User: What surface of the bacterial Ig-like domain-containing protein from Bacilli does this antibody Fv cover?

Target: MTVKESSISTTGLTVIFENNSDEQGVYSEDFLLEEEVEGNWYEVPTIVDEYGFAEPGYELPPSKTEEFTVDWESLYGNLDSGNYRIIKSMANVREPGDYDDYYLAAQFTIE

Starting Fv: VH: QVQLQQSGPELEKPGASVKISCKASGYTALFDRMNWVKQSHGKSLEWIGLIDLGNGLTSYNQKFRGKATLTVDKSSSTAYMDLLSLTSEDSAVYFCARSHPIWGMLEYWGSGTPVTVSS VL: DIELTQSPAIMSASPGEKVTMTCSASSSVSYLHWYQQKSGTSPKRWIYDASTLISGVPGRFSGSGSGNSYSLTISSVEAEDDATYYCQQVSSSTRTFGSGTKVEIK

Predicted complex (target, then binder):
């Protein structure tokens, strides 16, 4: 997973997923943001206590590349200048009901 | 595999509050969700709500808003449910169950915590 | 809130019989799942996304449906199928369980 540099804003960005495996990938709208402070990663505080992520999965077939746009304004507001990473999960499905979860991270900077 | 250990049975009086726990062992996933489910004796399952184990965000069944409060302690991998202002209608077995963020299926279930509210 | 109505509430069947139960939603859902619960135990995942059997679920089980109408079928019941079956909907706003269908094997 990589960040589309031209998409970076204080309220969102677009990530690029690349499935280089022979398994079906599936992902959701869920994500986490972390900020790097003095060489350590810290969770970005949410501005709300309750939030419902949409739960429909998005498919990422073998050998395919997909873009996904993240808008974090309602969860995190406008990010301050800093170094960040976005974390998403991906499920690789072998058979119906048989899958493994992976965590993907991509760094970005807010100027 | 993931195992969920729930706290033991509770006996309470009307008007009291109770806090029950669900400790996860095994793999801790950043995006997994802890669900809470009520089952009254001989009756159907009722979904109470969930808490995201990574960020602590919650979603509630409207019926249980103001009745149940969900929290998580990430350092101990323990989810909590507080039941407030207990009545005899709150007497039930309460299950915790972890769900996948994509499909929302409750994949791993605790053994249940019986709560009895005496009149 | 989306309501799930399961029918029938209770049914009896003899070994070898075909059993069908239904789950109707008050509006369209994102995912519909089925659980099996035997007396005195926690529910077990059974069928996910309407029709996909969980690993280890016998092939005599099948699920179908879309939108707001779903069914679970057991092609030839066995004694071990004596249980209550629950449907569960998943949407961005809420999740709900159906009232359950209790299957009694005679």
């Amino acid at each position: 997973m990589t960040v589309k540099e031209s998409s970076i804003s204080t309220t969102g960005l677009t990530v690029i997923f690349e499935n280089n495996s022979d398994e079906q990938g599936v992902y959701s709208e869920d994500f986490l943001l972390e900020e790097e402070v003095e060489g350590n990663w810290y969770e970005v505080p949410t501005i709300v206590d309750e939030y419902g992520f949409a739960e429909p999965g998005y498919e990422l077939p073998p050998s395919k590349t997909e873009e996904f746009t993240v808008d974090w304004e309602s969860l995190y507001g406008n990010l301050d200048s800093g170094n960040y990473r976005i974390i998403k999960s991906m499920a690789n499905v072998r058979e119906p009901g048989d899958y493994d979860d992976y965590y993907l991270a991509a760094q970005f900077t807010i100027e | 595999q993931v195992q969920l250990q729930q706290s033991g049975p509770e006996l309470e009086k009307p008007g009291a509050s109770v806090k029950i726990s669900c400790k996860a062992s095994g793999y801790t996933a950043l995006f997994d969700r802890m669900n809470w489910v009520k089952q009254s004796h001989g009756k159907s399952l009722e979904w109470i709500g969930l808490i995201d184990l990574g960020n602590g965000l919650t979603s509630y069944n409207q019926k249980f808003r103001g009745k149940a409060t969900l929290t998580v302690d990430k350092s101990s991998s323990t989810a909590y449910m507080d039941l407030l202002s207990l009545t005899s209608e709150d007497s039930a077995v309460y299950f915790c169950a972890r769900s996948h963020p994509i499909w929302g299926m409750l994949e791993y279930w605790g053994s249940g915590t019986p709560v009895t509210v005496s009149s | 809130d989306i309501e799930l109505t399961q029918s029938p509430a209770i049914m009896s069947a003899s070994p070898g019989e075909k059993v069908t139960m239904t789950c109707s939603a008050s509006s369209s859902v994102s995912y519909l799942h089925w659980y099996q619960q035997k007396s005195g135990t926690s529910p077990k995942r059974w069928i996910y996304d309407a029709s996909t059997l969980i690993s280890g679920v016998p092939g005599r089980f099948s699920g179908s449906g879309s939108g707001n109408s779903y069914s679970l079928t057991i092609s030839s019941v066995e004694a071990e199928d004596d249980a209550t079956y629950y449907c569960q909907q998943v949407s961005s706003s809420t999740r709900t369980f159906g009232s359950g269908t209790k299957v009694e094997i005679k």

Model: It covers hydrophobic and aromatic target residues, including V26, L32, Y99 and Y103, amid acidic ones such as D30, E43 and E55. All structures and binding outcomes here are computed, not measured. Numbering is sequential along each chain.

User: Does heavy-chain F31L with light-chain Y48S strengthen binding over the start?

Model: No, predicted binding weakens. The phenylalanine lies against target D30–L32, I87–S89 and Y103, and the tyrosine hydrogen-bonds to target G97's backbone. The variant has no reliable pose, and either lost ring could be responsible.

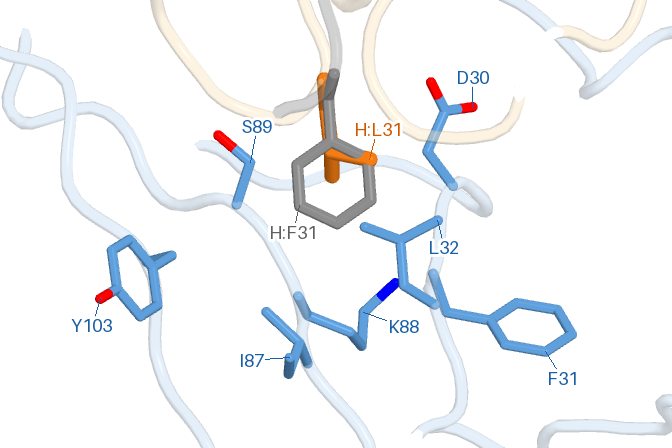
Heavy-chain F31L near target L32, I87 and Y103, with the old side chain gray, the new orange and target residues blue. The close-ups each come from a single predicted structure, whose polar contacts are dashed; only those that persist from model to model count as bonds in the text.

User: Does heavy-chain L57Q plus I102Q bind less or more avidly?

Model: Much less avidly, by prediction. The leucine touches target T46 and V48–Y51, and the isoleucine V26–S28. Polar glutamines may suit these patches poorly, but their placement is uncertain.

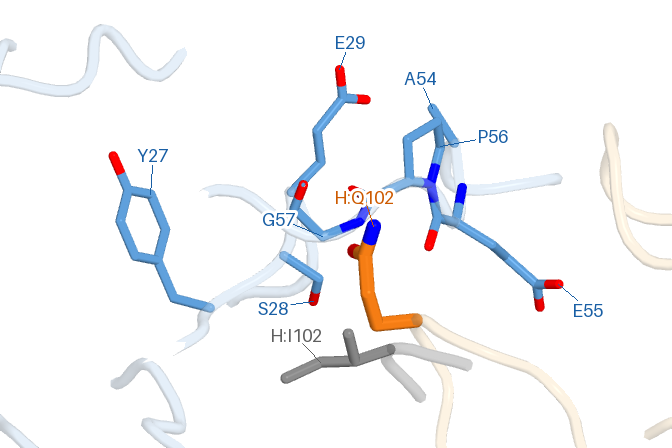
Heavy-chain I102Q, overlaid on the earlier pose, near target Y27, S28 and E55.

User: Where does heavy-chain L57W alone stand?

Model: Behind the start in predicted binding. No dependable pose emerges, but tryptophan may be too bulky for leucine's place beside target V48 and Y51.

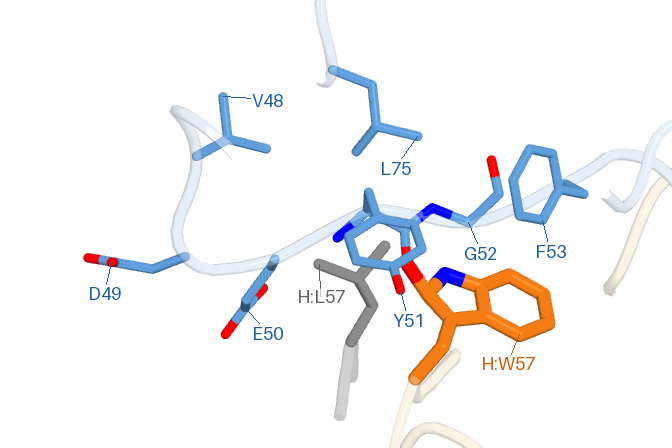
Heavy-chain L57W near target V48, Y51 and F53.

User: Does heavy-chain I102W with light-chain R95Y strengthen binding?

Model: Yes, stronger binding is predicted, making this the running best. Tryptophan keeps target V26 and Y27, reaches A91, V93 and Y99, and forms a backbone hydrogen bond with G57. Tyrosine replaces a salt bridge to target E55 with a hydrogen bond and packing. Broader hydrophobic burial may help, though neither swap is isolated.

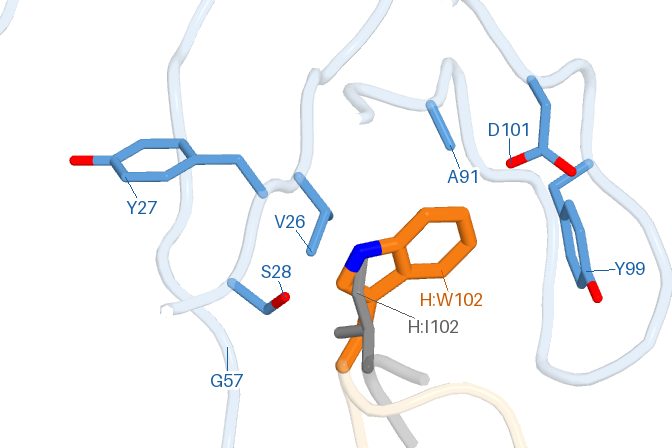
Heavy-chain I102W near target V26, A91 and Y99.

User: Is heavy-chain W102L plus E107Y less or more avid than the running best?

Model: Far less avid, in the model. The swaps remove tryptophan's broad packing and glutamate's hydrogen bond to target Y99. With no trustworthy pose, the cause stays unclear.

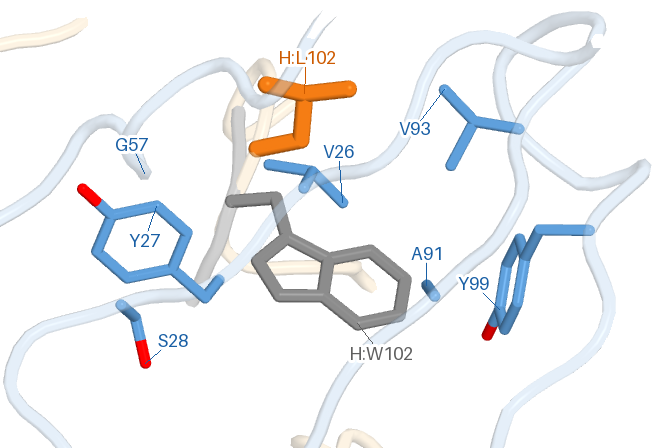
Heavy-chain W102L near target V26, V93 and Y99.

User: Where does heavy-chain H100L with light-chain I54A stand?

Model: Behind the running best, as predicted. Leucine still touches target Y99 but cannot make histidine's hydrogen bond to D101, while alanine loses isoleucine's contact with target E95 and P96. Either loss may contribute.

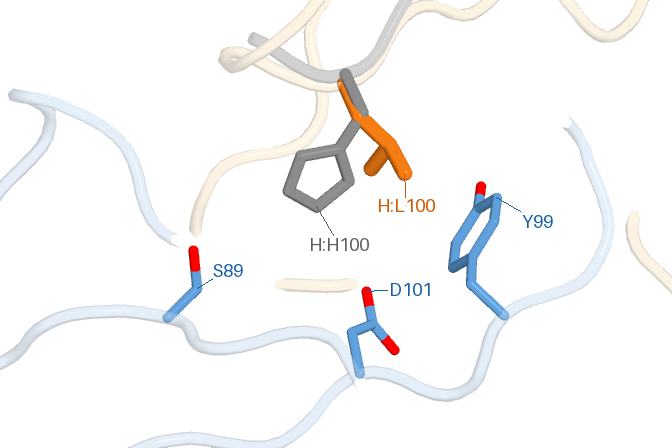
Heavy-chain H100L near target Y99 and D101.

User: Does light-chain S55Q plus Y95L improve binding?

Model: No, predicted binding falls sharply. Serine hydrogen-bonds to target E95 and tyrosine to target E55. Losing these hydroxyls may matter, though the new arrangement is unresolved.

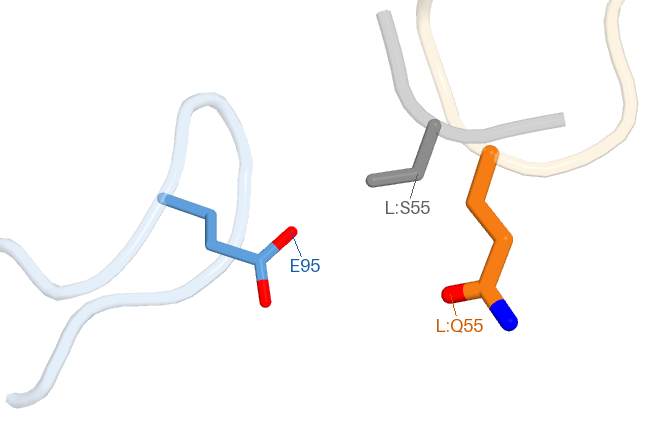
Light-chain S55Q near target E95.

User: Is heavy-chain W103Y less or more avid?

Model: More avid by prediction, so it becomes the running best. Tyrosine retains target V93 and P96 and adds V26, while heavy-chain H100 gains a hydrogen bond to target Y99. The smaller ring may fit better beside heavy-chain W102.

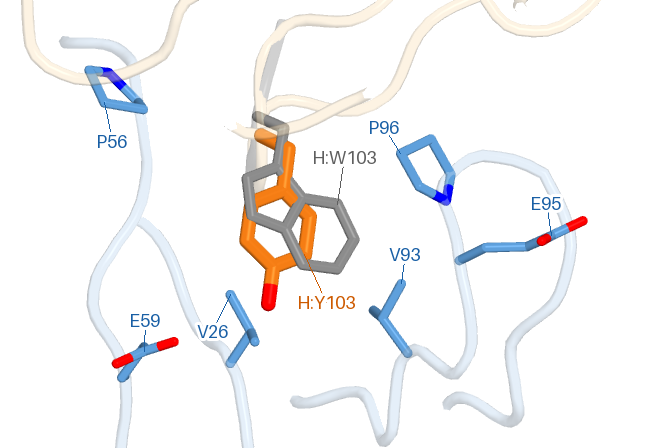
Heavy-chain W103Y near target V26, V93 and P96.

User: Where does heavy-chain A29S, G54N and N55R together stand?

Model: Ahead in predicted binding, and all three carry forward. Positions 54 and 55 previously make no lasting contact. Now asparagine hydrogen-bonds to target E43, while arginine lies against target L32 and hydrogen-bonds to Y76 and F31's backbone. Serine gives up alanine's contact with target Y99 and only grazes D101 and Y103. Hydrogen-bond donors plausibly suit this acidic surface, but the credit cannot be divided.

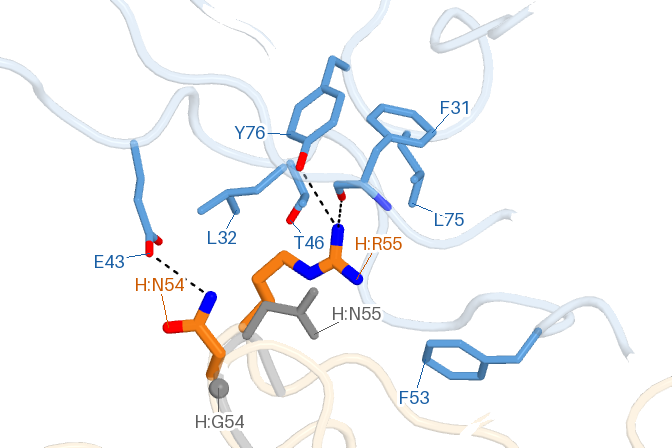
Heavy-chain N55R and G54N near target F31, L32, E43 and Y76.

User: Does heavy-chain G104N strengthen binding?

Model: No, predicted binding roughly matches the running best, so glycine stays. Asparagine adds a hydrogen bond to target E55's backbone where glycine has no stable contact, perhaps only repaying the cost of displacing water.

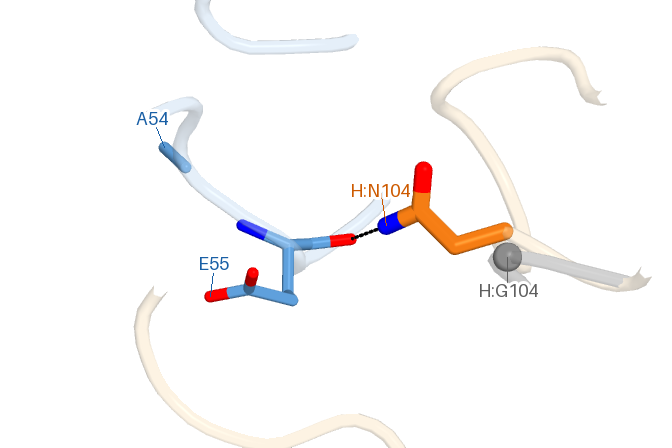
Heavy-chain G104N near target A54 and E55.

User: Is heavy-chain F31N and G56S with light-chain Y48F less or more avid?

Model: Predicted to be far less avid. Asparagine only brushes target D30 and S89, abandoning phenylalanine's packing on F31 and L32, which seems the likeliest cost. Serine, like glycine, skims target D49, and the light-chain ring keeps target P96 but loses E95.

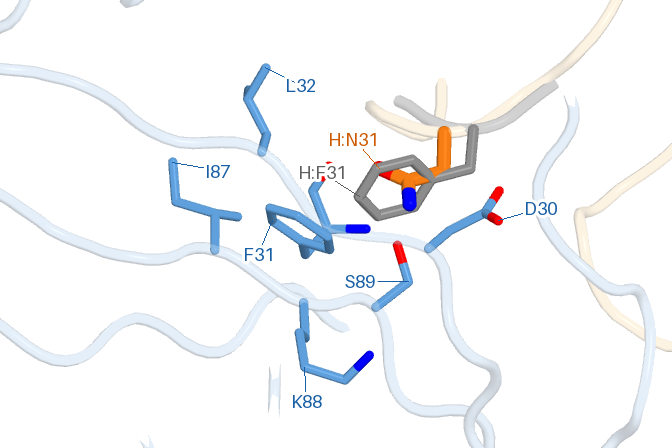
Heavy-chain F31N near target D30, L32 and S89.

User: Where does heavy-chain H100L and W102I with light-chain I54A stand?

Model: About level in the predictions, so the running best holds. Leucine loses a hydrogen bond to target Y99, and alanine loses target E95. Isoleucine keeps target V26 but trades A91, V93 and Y99 for Y27 and S28. A new salt bridge from heavy-chain R55 to target D30 may compensate, though the contacts do not settle why two previously unfavorable swaps are tolerated here.

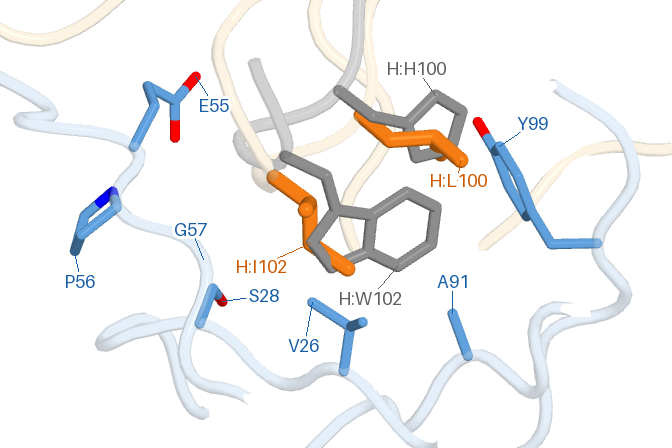
Heavy-chain W102I and H100L near target V26, S28 and Y99.

User: Does heavy-chain Y27H, F31Y and Y108L strengthen binding?

Model: No, modelled binding weakens. Position 27 makes no steady contact either way. The new tyrosine hydrogen-bonds to the backbone of target D30 and S89 but leaves L32, and leucine loses the old tyrosine's bond to target G97. Heavy-chain N54 and R55 also lose bonds to target E43 and Y76, so the cost may be spread out.

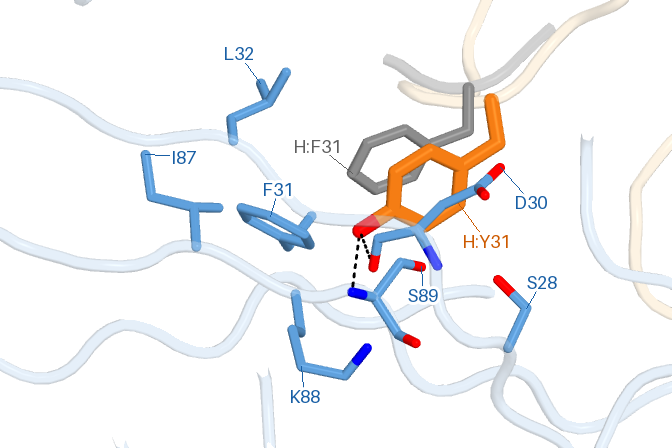
Heavy-chain F31Y near target D30, L32 and S89.

User: Is heavy-chain F31Y and W102Y with light-chain S55R less or more avid?

Model: Less avid, the prediction says. Tyrosine 31 adds a hydrogen bond to target I87's backbone, and tyrosine 102 loses target Y99 but bonds to D101 and G57. Arginine replaces serine's side-chain bond to target E95 with salt bridges to E95 and D98. These gains do not explain the decline, though burying a hydroxyl at position 31 may be costly.

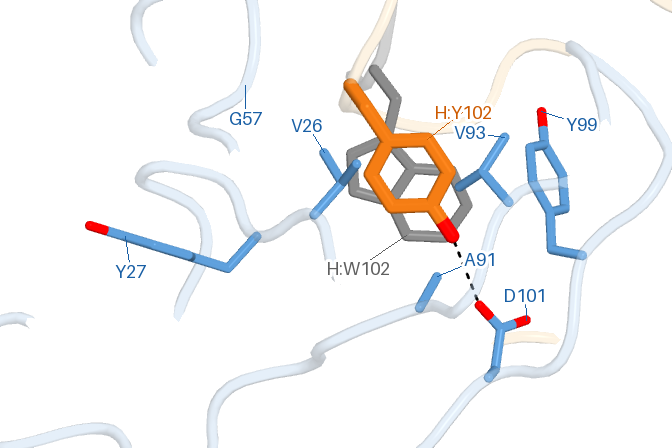
Heavy-chain W102Y near target V26, Y99 and D101.

User: Where does heavy-chain L30K with light-chain Y48K stand?

Model: Ahead in predicted binding, becoming the running best. The heavy-chain lysine preserves leucine's packing on target L32 and Y103 and its backbone bond to Y103, while adding a salt bridge to E34. The light-chain lysine gives up tyrosine's hold on target E95 and P96 and just reaches Y99. Added positive charge probably suits the acidic target, though neither swap is tested alone.

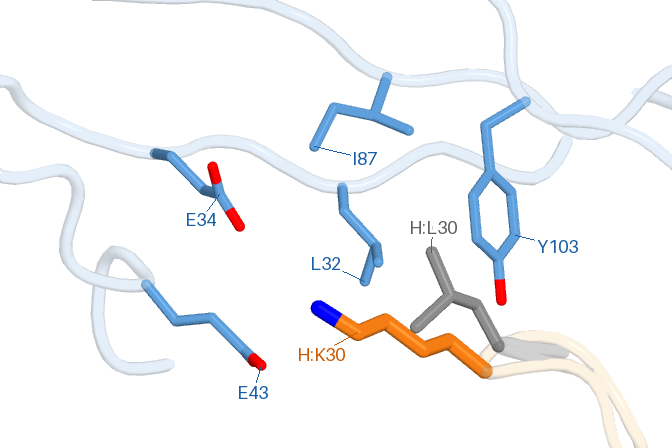
Heavy-chain L30K near target L32, E34 and Y103.

User: Which design is best overall?

Model: That one, with far stronger predicted binding than the start and a confidently modelled interface. It carries heavy-chain A29S, L30K, G54N, N55R, I102W and W103Y, plus light-chain Y48K and R95Y.

Final Fv: VH: QVQLQQSGPELEKPGASVKISCKASGYTSKFDRMNWVKQSHGKSLEWIGLIDLNRGLTSYNQKFRGKATLTVDKSSSTAYMDLLSLTSEDSAVYFCARSHPWYGMLEYWGSGTPVTVSS VL: DIELTQSPAIMSASPGEKVTMTCSASSSVSYLHWYQQKSGTSPKRWIKDASTLISGVPGRFSGSGSGNSYSLTISSVEAEDDATYYCQQVSSSTYTFGSGTKVEIK

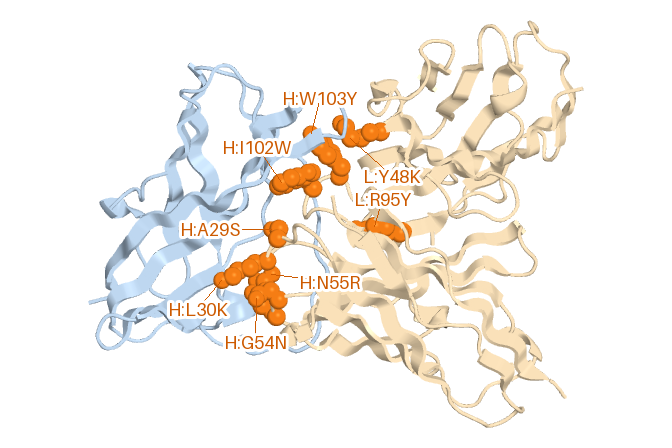
The final complex, with the target pale blue, the binder pale orange and side chains changed from the start as orange spheres.

User: What does this target want from a binder?

Model: The predictions favor hydrophobic packing flanked by donors and positive charges. On the heavy chain, that means F31 against target L32 and I87, L57 against target V48 and Y51, and W102 and Y103 around target V26, although isoleucine at 102 is tolerated in one combination. Heavy-chain K30, N54 and R55 meet target E34, E43 and D30 respectively, and light-chain S55 bonds to target E95.

They argue against tryptophan at heavy-chain 57 and, less firmly because other swaps come along, against replacing heavy-chain F31 or light-chain S55. An extra hydrogen bond or salt bridge does not guarantee a predicted gain.